Student: How does a binder grip a helical surface where leucines, valines and methionines lie among charged arginines and glutamates? That is the problem posed by this site on a DUF2783 domain-containing protein from Azospirillum, here paired with an 89-residue minibinder.

Target sequence: MTDNLPARVAALELLVEQLIYERVMMTDSPDTAVRTAMGMLTQMASERPGVPPAAVGALADVLAQVMMRLEESR

Starting binder: MEARKTAIEIILSITPLLVFLFEFGKGAPKSKQETARKFVIIFIEELRKLKAAIAGDPDKEMHRKLDEAIAANEDLLKLIEDLVEELSQ

This is the structural model for those sequences.
């Protein structure tokens, strides 16, 4: 494990948020897209019982942040 | 660190969501599909950098998941590239 691993993880986290936001903004109904993505997250969490609750919570926080950006863009 | 490996696992598991969101965005204009292509290319590059950064880590399941995530994102990239090509005609 190298000293730059935290930087790689941080870059990927930012890209995940941006990828989600860009894809959501491309749709005719961004609010619907985010709510559907939240449902997919819930399904993934229930199908993968080994996924830590903190990890599910972190991804839910990313989706909530995307929702906030959508509200601001109106 | 254990929290960091959890974050990596989330990142490696996000691809099905990105594929699902691709379906939601298929009606978007070519220029937005080209933007999506560029982001997926950058995401694949960052996944390969992550792979290099953890090359010495003995966690073989993490390496397998990372390889699977890279392959799945390469498949997503091909779907976007095919759509961009279709929209060019």
């Amino acid at each position: 494990m190298t000293d730059n691993l935290p930087a790689r993880v941080a870059a990927l986290e930012l890209l995940v948020e941006q990828l989600i936001y860009e894809r959501v903004m491309m749709t005719d109904s961004p609010d619907t897209a985010v709510r559907t993505a939240m449902g997919m997250l819930t399904q993934m969490a229930s199908e993968r019982p080994g996924v830590p609750p903190a990890a599910v919570g972190a991804l839910a926080d990313v989706l909530a942040q995307v929702m906030m950006r959508l509200e601001e863009s109106r | 660190m254990e929290a960091r490996k959890t974050a990596i696992e989330i990142i490696l598991s996000i691809t099905p969501l990105l594929v699902f969101l691709f379906e939601f965005g298929k009606g978007a204009p070519k220029s937005k599909q080209e933007t999506a292509r560029k982001f997926v290319i950058i995401f694949i590059e960052e996944l390969r950098k992550l792979k290099a950064a953890i090359a010495g880590d003995p966690d073989k399941e993490m390496h397998r998941k990372l390889d699977e995530a890279i392959a799945a994102n390469e498949d997503l990239l091909k779907l976007i590239e095919d759509l961009v090509e279709e929209l060019s005609q």

Tutor: It has to cover greasy side chains without leaving charges stranded, away from both water and a partner. Nothing here has been assayed; every structure and every effect on binding is a model's prediction.

Student: What happens with the binder mutant L17Y/T35R/E46F, which alters helix 1 at position 17 and helix 2 at the other positions?

Tutor: The starting binder cannot be placed reliably on the target, so the old residues have no known partners. The mutant ranks worse. Its placement is also uncertain, and the combination does not reveal each mutation's share.

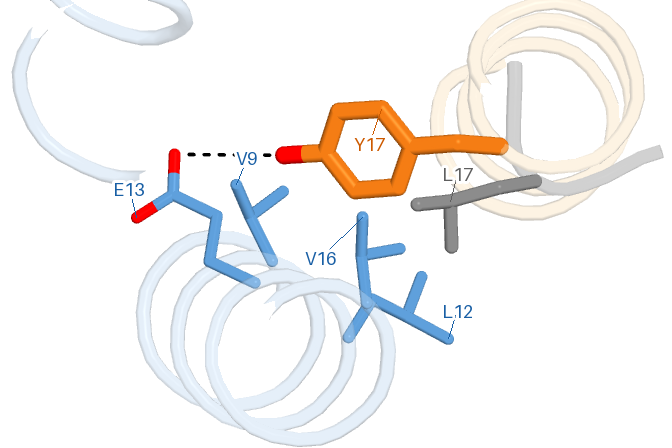
L17Y, with the old binder laid onto the new pose, showing the old side chain in gray, the new one in orange and target V9, L12, E13 and V16 in blue. Dashes in these pictures mark polar contacts in a single prediction; the text counts only contacts that most of the models share.

Student: And E46F alone?

Tutor: Computed binding goes down. Trading this glutamate for an aromatic ring is unfavorable by itself, though without a dependable pose the contacts cannot say why.

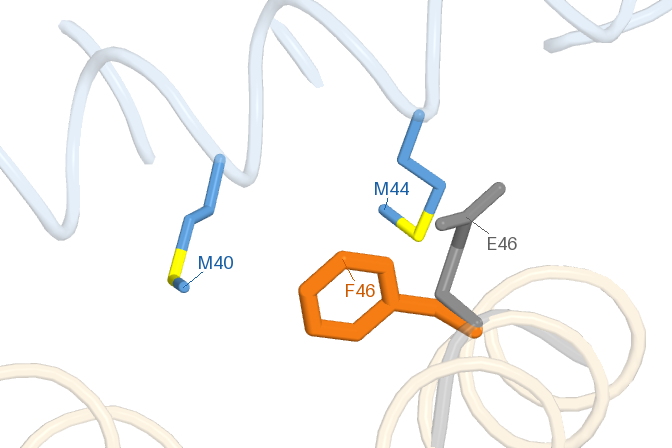
E46F near target M40 and M44, with the old binder laid onto the new pose.

Student: E46Q removes the same charge but keeps roughly the shape. How does it do?

Tutor: It ranks about level with the start, still without a settled pose. That suggests phenylalanine's trouble lies in its bulk or greasiness more than in the lost charge.

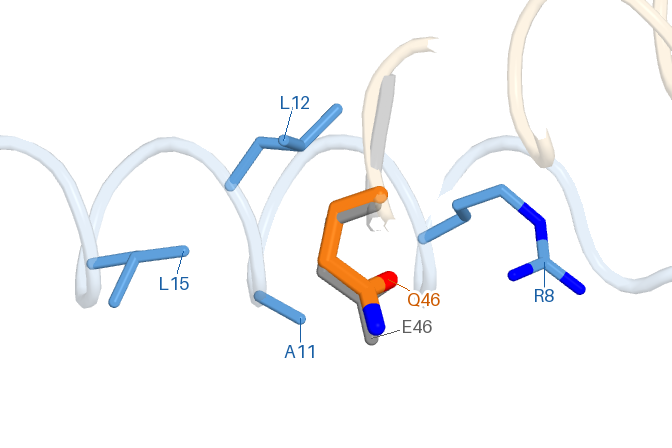
E46Q with target R8, A11, L12 and L15.

Student: What about reversing a charge on helix 1 with K5E?

Tutor: The lysine's contacts are unknown, and the mutation is predicted to be harmless, with no gain. The glutamate finds no lasting partner on the target.

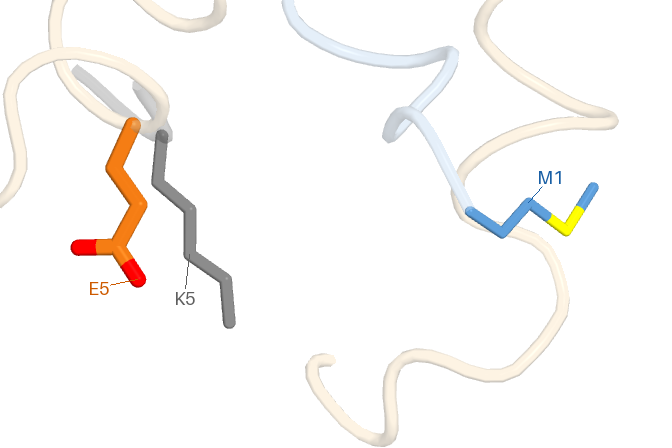
K5E with target M1.

Student: Does L50W, a larger hydrophobic residue on helix 2, change anything?

Tutor: It is predicted to weaken binding, so the start remains the working design. Tryptophan may be too bulky, but neither version has a pose reliable enough to show that.

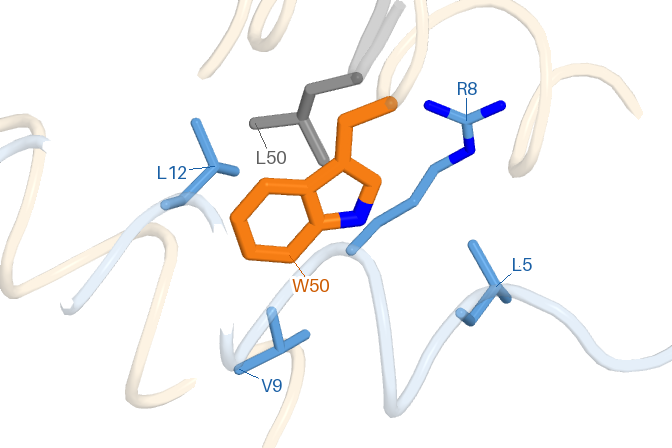
L50W with target L5, R8, V9 and L12.

Student: G25S gives a helix 1 glycine a small side chain. What follows?

Tutor: The mutant ranks better and becomes the working design. There is now a credible pose, in which S25 hydrogen-bonds to target R23 and rests against target M26. That bond may help locate the binder, and serine may also make the helix less flexible than glycine does.

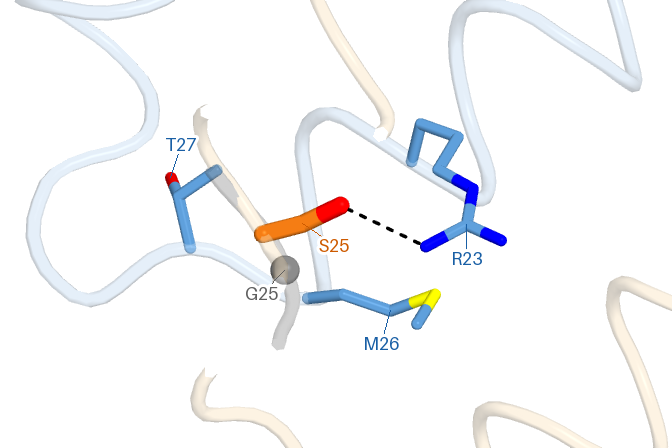
G25S with target R23, M26 and T27.

Student: How about F20V, on the same helix?

Tutor: The binder's F20 lies against target T36 and M40. With valine, computed binding is about unchanged, and phenylalanine stays. Valine still reaches M40, so the T36 contact seems to add little.

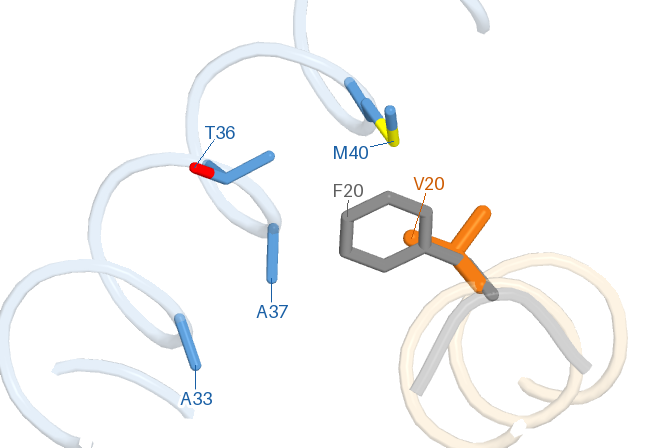
F20V with target A33, T36, A37 and M40.

Student: What does K65Q do over on helix 3?

Tutor: K65 makes no consistent contact with the target, and the mutant ranks about the same. Glutamine makes none either, which probably explains the indifference.

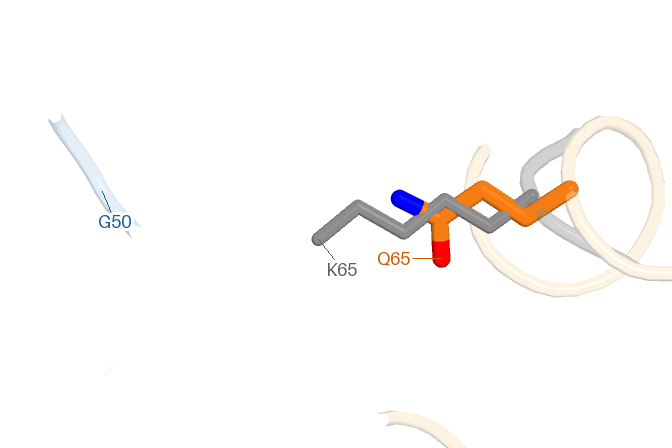
K65Q with target G50.

Student: And an aromatic ring there, K65F?

Tutor: That is predicted to be neutral too, so lysine is kept. The ring does not engage the target, as expected for a position outside the interface.

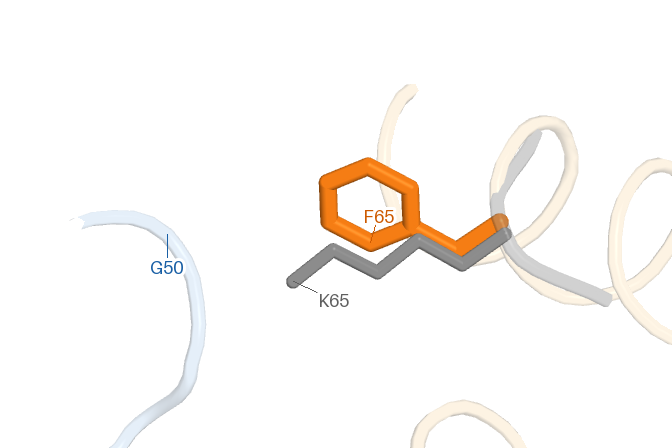
K65F with target G50.

Student: Suppose position 25 becomes long and charged, with S25R?

Tutor: This replaces the serine that meets target R23 and M26. Computed binding goes down sharply, and the binder no longer has a trustworthy placement. A large positive side chain beside target R23 plausibly brings both crowding and repulsion. Serine stays.

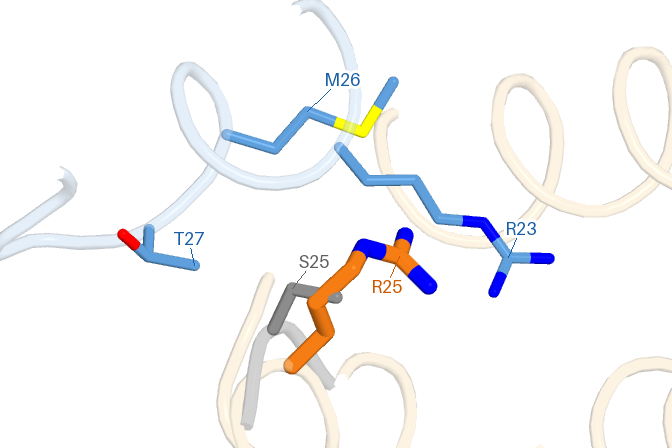
S25R with target R23, M26 and T27.

Student: I10M swaps one hydrophobic residue for another on helix 1. How does it rank?

Tutor: I10 touches target A58 and L59. The mutant ranks far better and takes over as the working design. Methionine keeps those partners and adds target A55 and V62. Its longer, unbranched chain can probably follow this nonpolar helix face in a way isoleucine cannot.

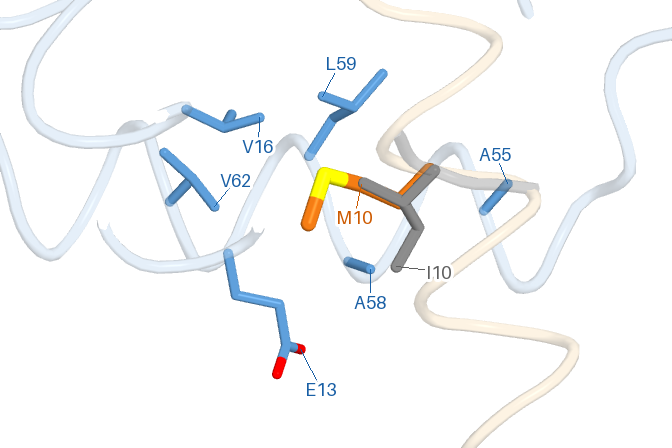
I10M with target E13, V16, A55, A58, L59 and V62.

Student: What about replacing the proline in helix 1, with P16E?

Tutor: P16 only grazes target M40. The mutation is predicted to be harmful and is dropped. E16 forms a salt bridge with target R48, and binder L17, L18 and L47 gain contacts. However, binder A7, I8 and M10 lose touch with target E13, V9 and A55, respectively. Removing proline may reshape the helix at a cost the salt bridge cannot repay.

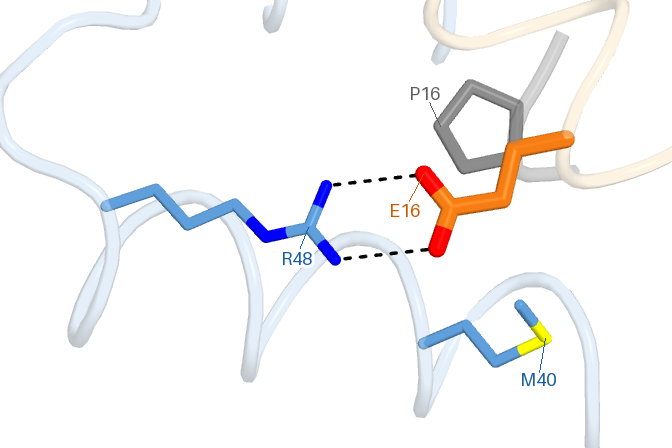
P16E with target M40 and R48.

Student: Arginine is long and unbranched near the backbone, like methionine. What does M10R do?

Tutor: M10 spans target A55, A58, L59 and V62. Arginine ranks far worse, so methionine remains. R10 makes a salt bridge with target E13 and keeps A58 and V62, but gives up A55 and L59, while neighboring contacts shift. The likely penalty is putting a charge on a patch that favors a nonpolar chain.

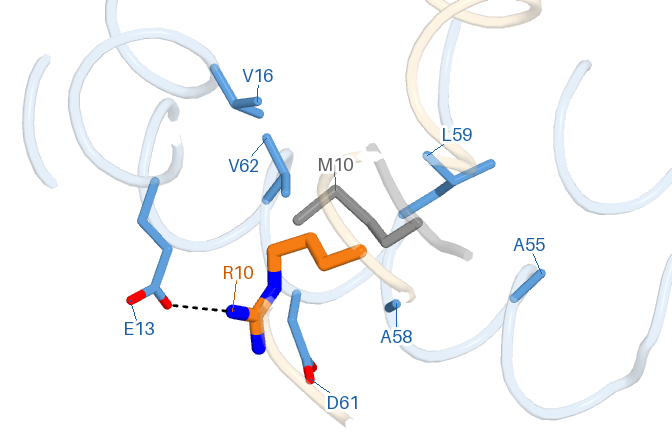
M10R with target E13, A55, A58, L59 and V62 among the residues drawn.

Student: How does the pair I11F/F39N fare?

Tutor: On helix 1, I11 touches target L12; on helix 2, F39 lies against target Q18 and E22. The pair is predicted to strengthen binding, and both mutations join the working design. F11 covers target L12, E13 and V16, while N39 hydrogen-bonds to target E22. Among other shifts, binder L17 gains target M40 and M44, and binder M10 gains target E13 but loses A55. Broader packing and a better polar match could each help, but neither is tested alone.

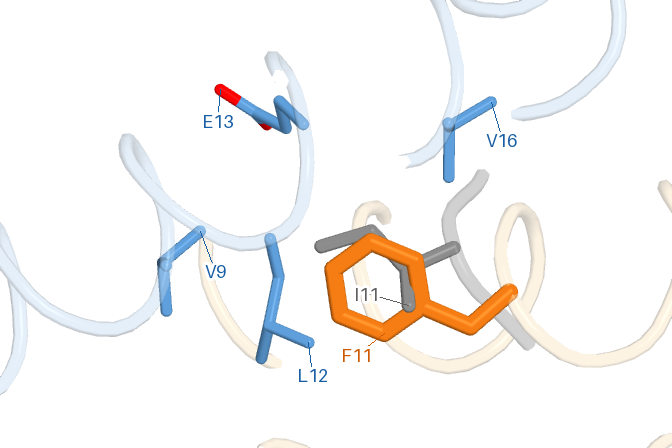
I11F with target V9, L12, E13 and V16.

Student: What if S13L adds another hydrophobic side chain to helix 1?

Tutor: S13 sits against target V51. Computed binding hardly moves, and serine is retained. Leucine reaches target A55 and V56 as well, but binder F11 loses target E13 and binder S25 loses target T27. Gains and losses may cancel.

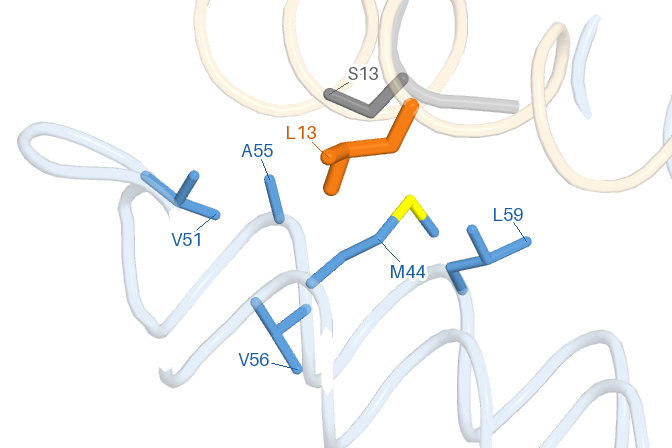
S13L with target M44, V51, A55, V56 and L59.

Student: And I14A/L17I/V40H?

Tutor: On helix 1, I14 touches target V16, I20 and L59, and L17 touches target A37, M40, M44 and L59. On helix 2, V40 just brushes target L19. The mutant ranks better and becomes the working design. A14 keeps only L59, I17 keeps all but A37, and H40 settles against L19; binder A36 also gains target M26. Less bulk on helix 1 might let helix 2 sit closer, though no single mutation can be credited.

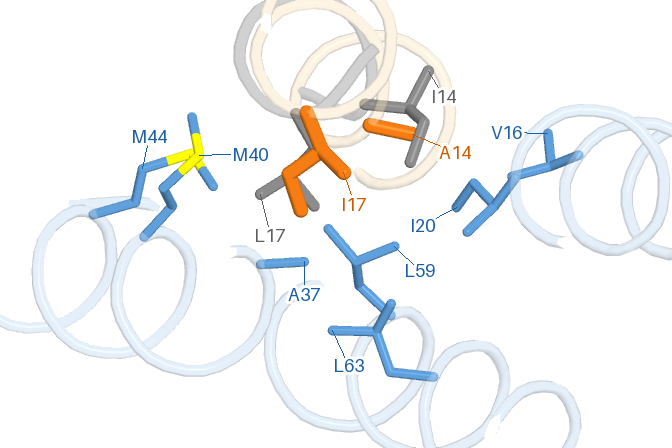
L17I and I14A with target V16, I20, A37, M40, M44, L59 and L63.

Student: What does L12K do to the binder's first helix?

Tutor: That leucine has no regular partner on the target. The mutant ranks about the same and is not carried forward. Lysine also stays clear of the target, which is presumably why its charge is tolerated.

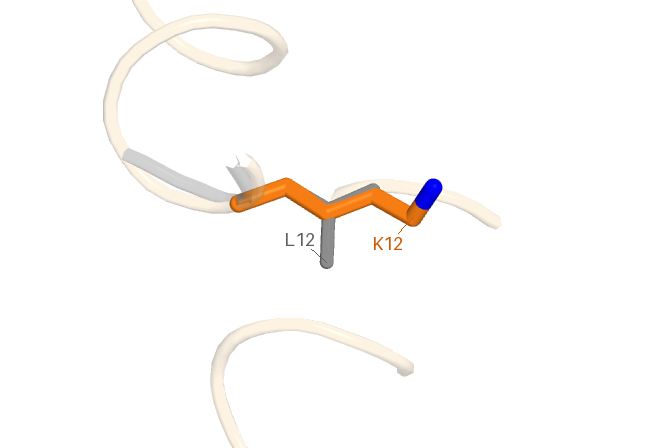
L12K on the binder, with no target residue near enough to draw.

Student: How about adding a hydroxyl with F20Y?

Tutor: F20 still rests on target T36 and M40. The mutation is predicted to be harmless but no help, so phenylalanine stays. Tyrosine has the same partners, and together with the valine result this suggests a permissive position.

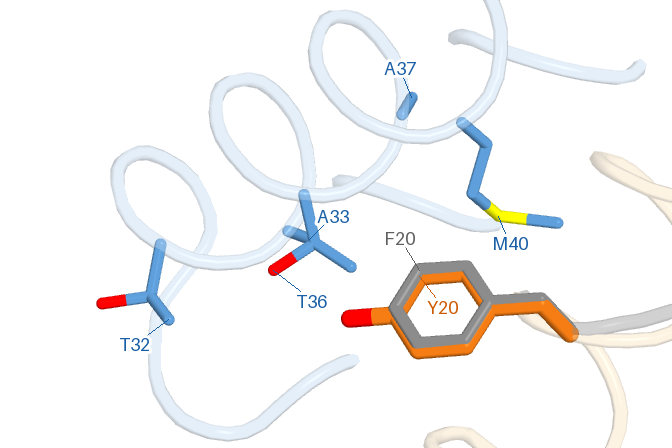
F20Y with target T32, A33, T36, A37 and M40.

Student: Which design is best overall?

Tutor: The one carrying I10M/I11F/I14A/L17I/G25S/F39N/V40H. It ranks far better than the start, and its interface is predicted with confidence.

Its sequence: MEARKTAIEMFLSATPILVFLFEFSKGAPKSKQETARKNHIIFIEELRKLKAAIAGDPDKEMHRKLDEAIAANEDLLKLIEDLVEELSQ

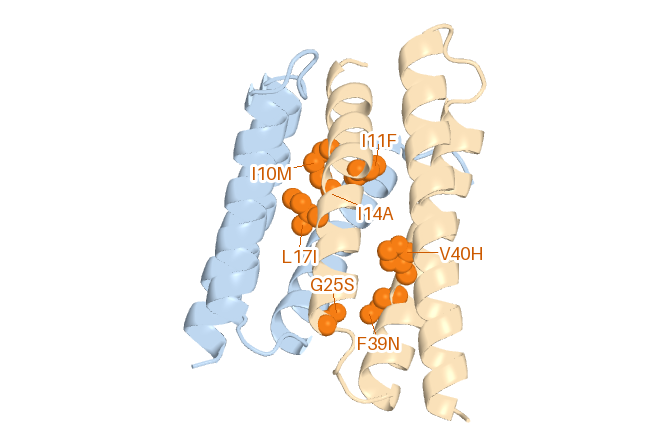
The whole final complex, with the target pale blue, the binder pale orange and side chains that differ from the start as orange spheres.

Student: So what does this target want from a binder?

Tutor: The predictions favor two helices laid over its hydrophobic surface. On helix 1, the clearest preference is a flexible nonpolar chain at position 10, with methionine against target A58 and L59. An aromatic F11 covers target L12 and V16, a small A14 meets target L59, and I17 meets target M40 and M44, although those three are supported only in combinations. On helix 2, binder F43, L47 and L50 gather around target L12, and binder H40 rests on target L19.

The target's charges are met by polar partners: a small serine at binder position 25 for target R23, binder N39 for target E22, and binder E46 for target R8, though glutamine at 46 is tolerated in the starting design.

The predictions disfavor arginine at binder positions 10 and 25, glutamate in place of P16 and, in the starting design, large aromatics at 46 and 50. Binder positions 5, 12, 13, 20 and 65 are indifferent to the mutations tried. Above all, they favor preserving the hydrophobic fit around position 10 over gaining a salt bridge at its expense.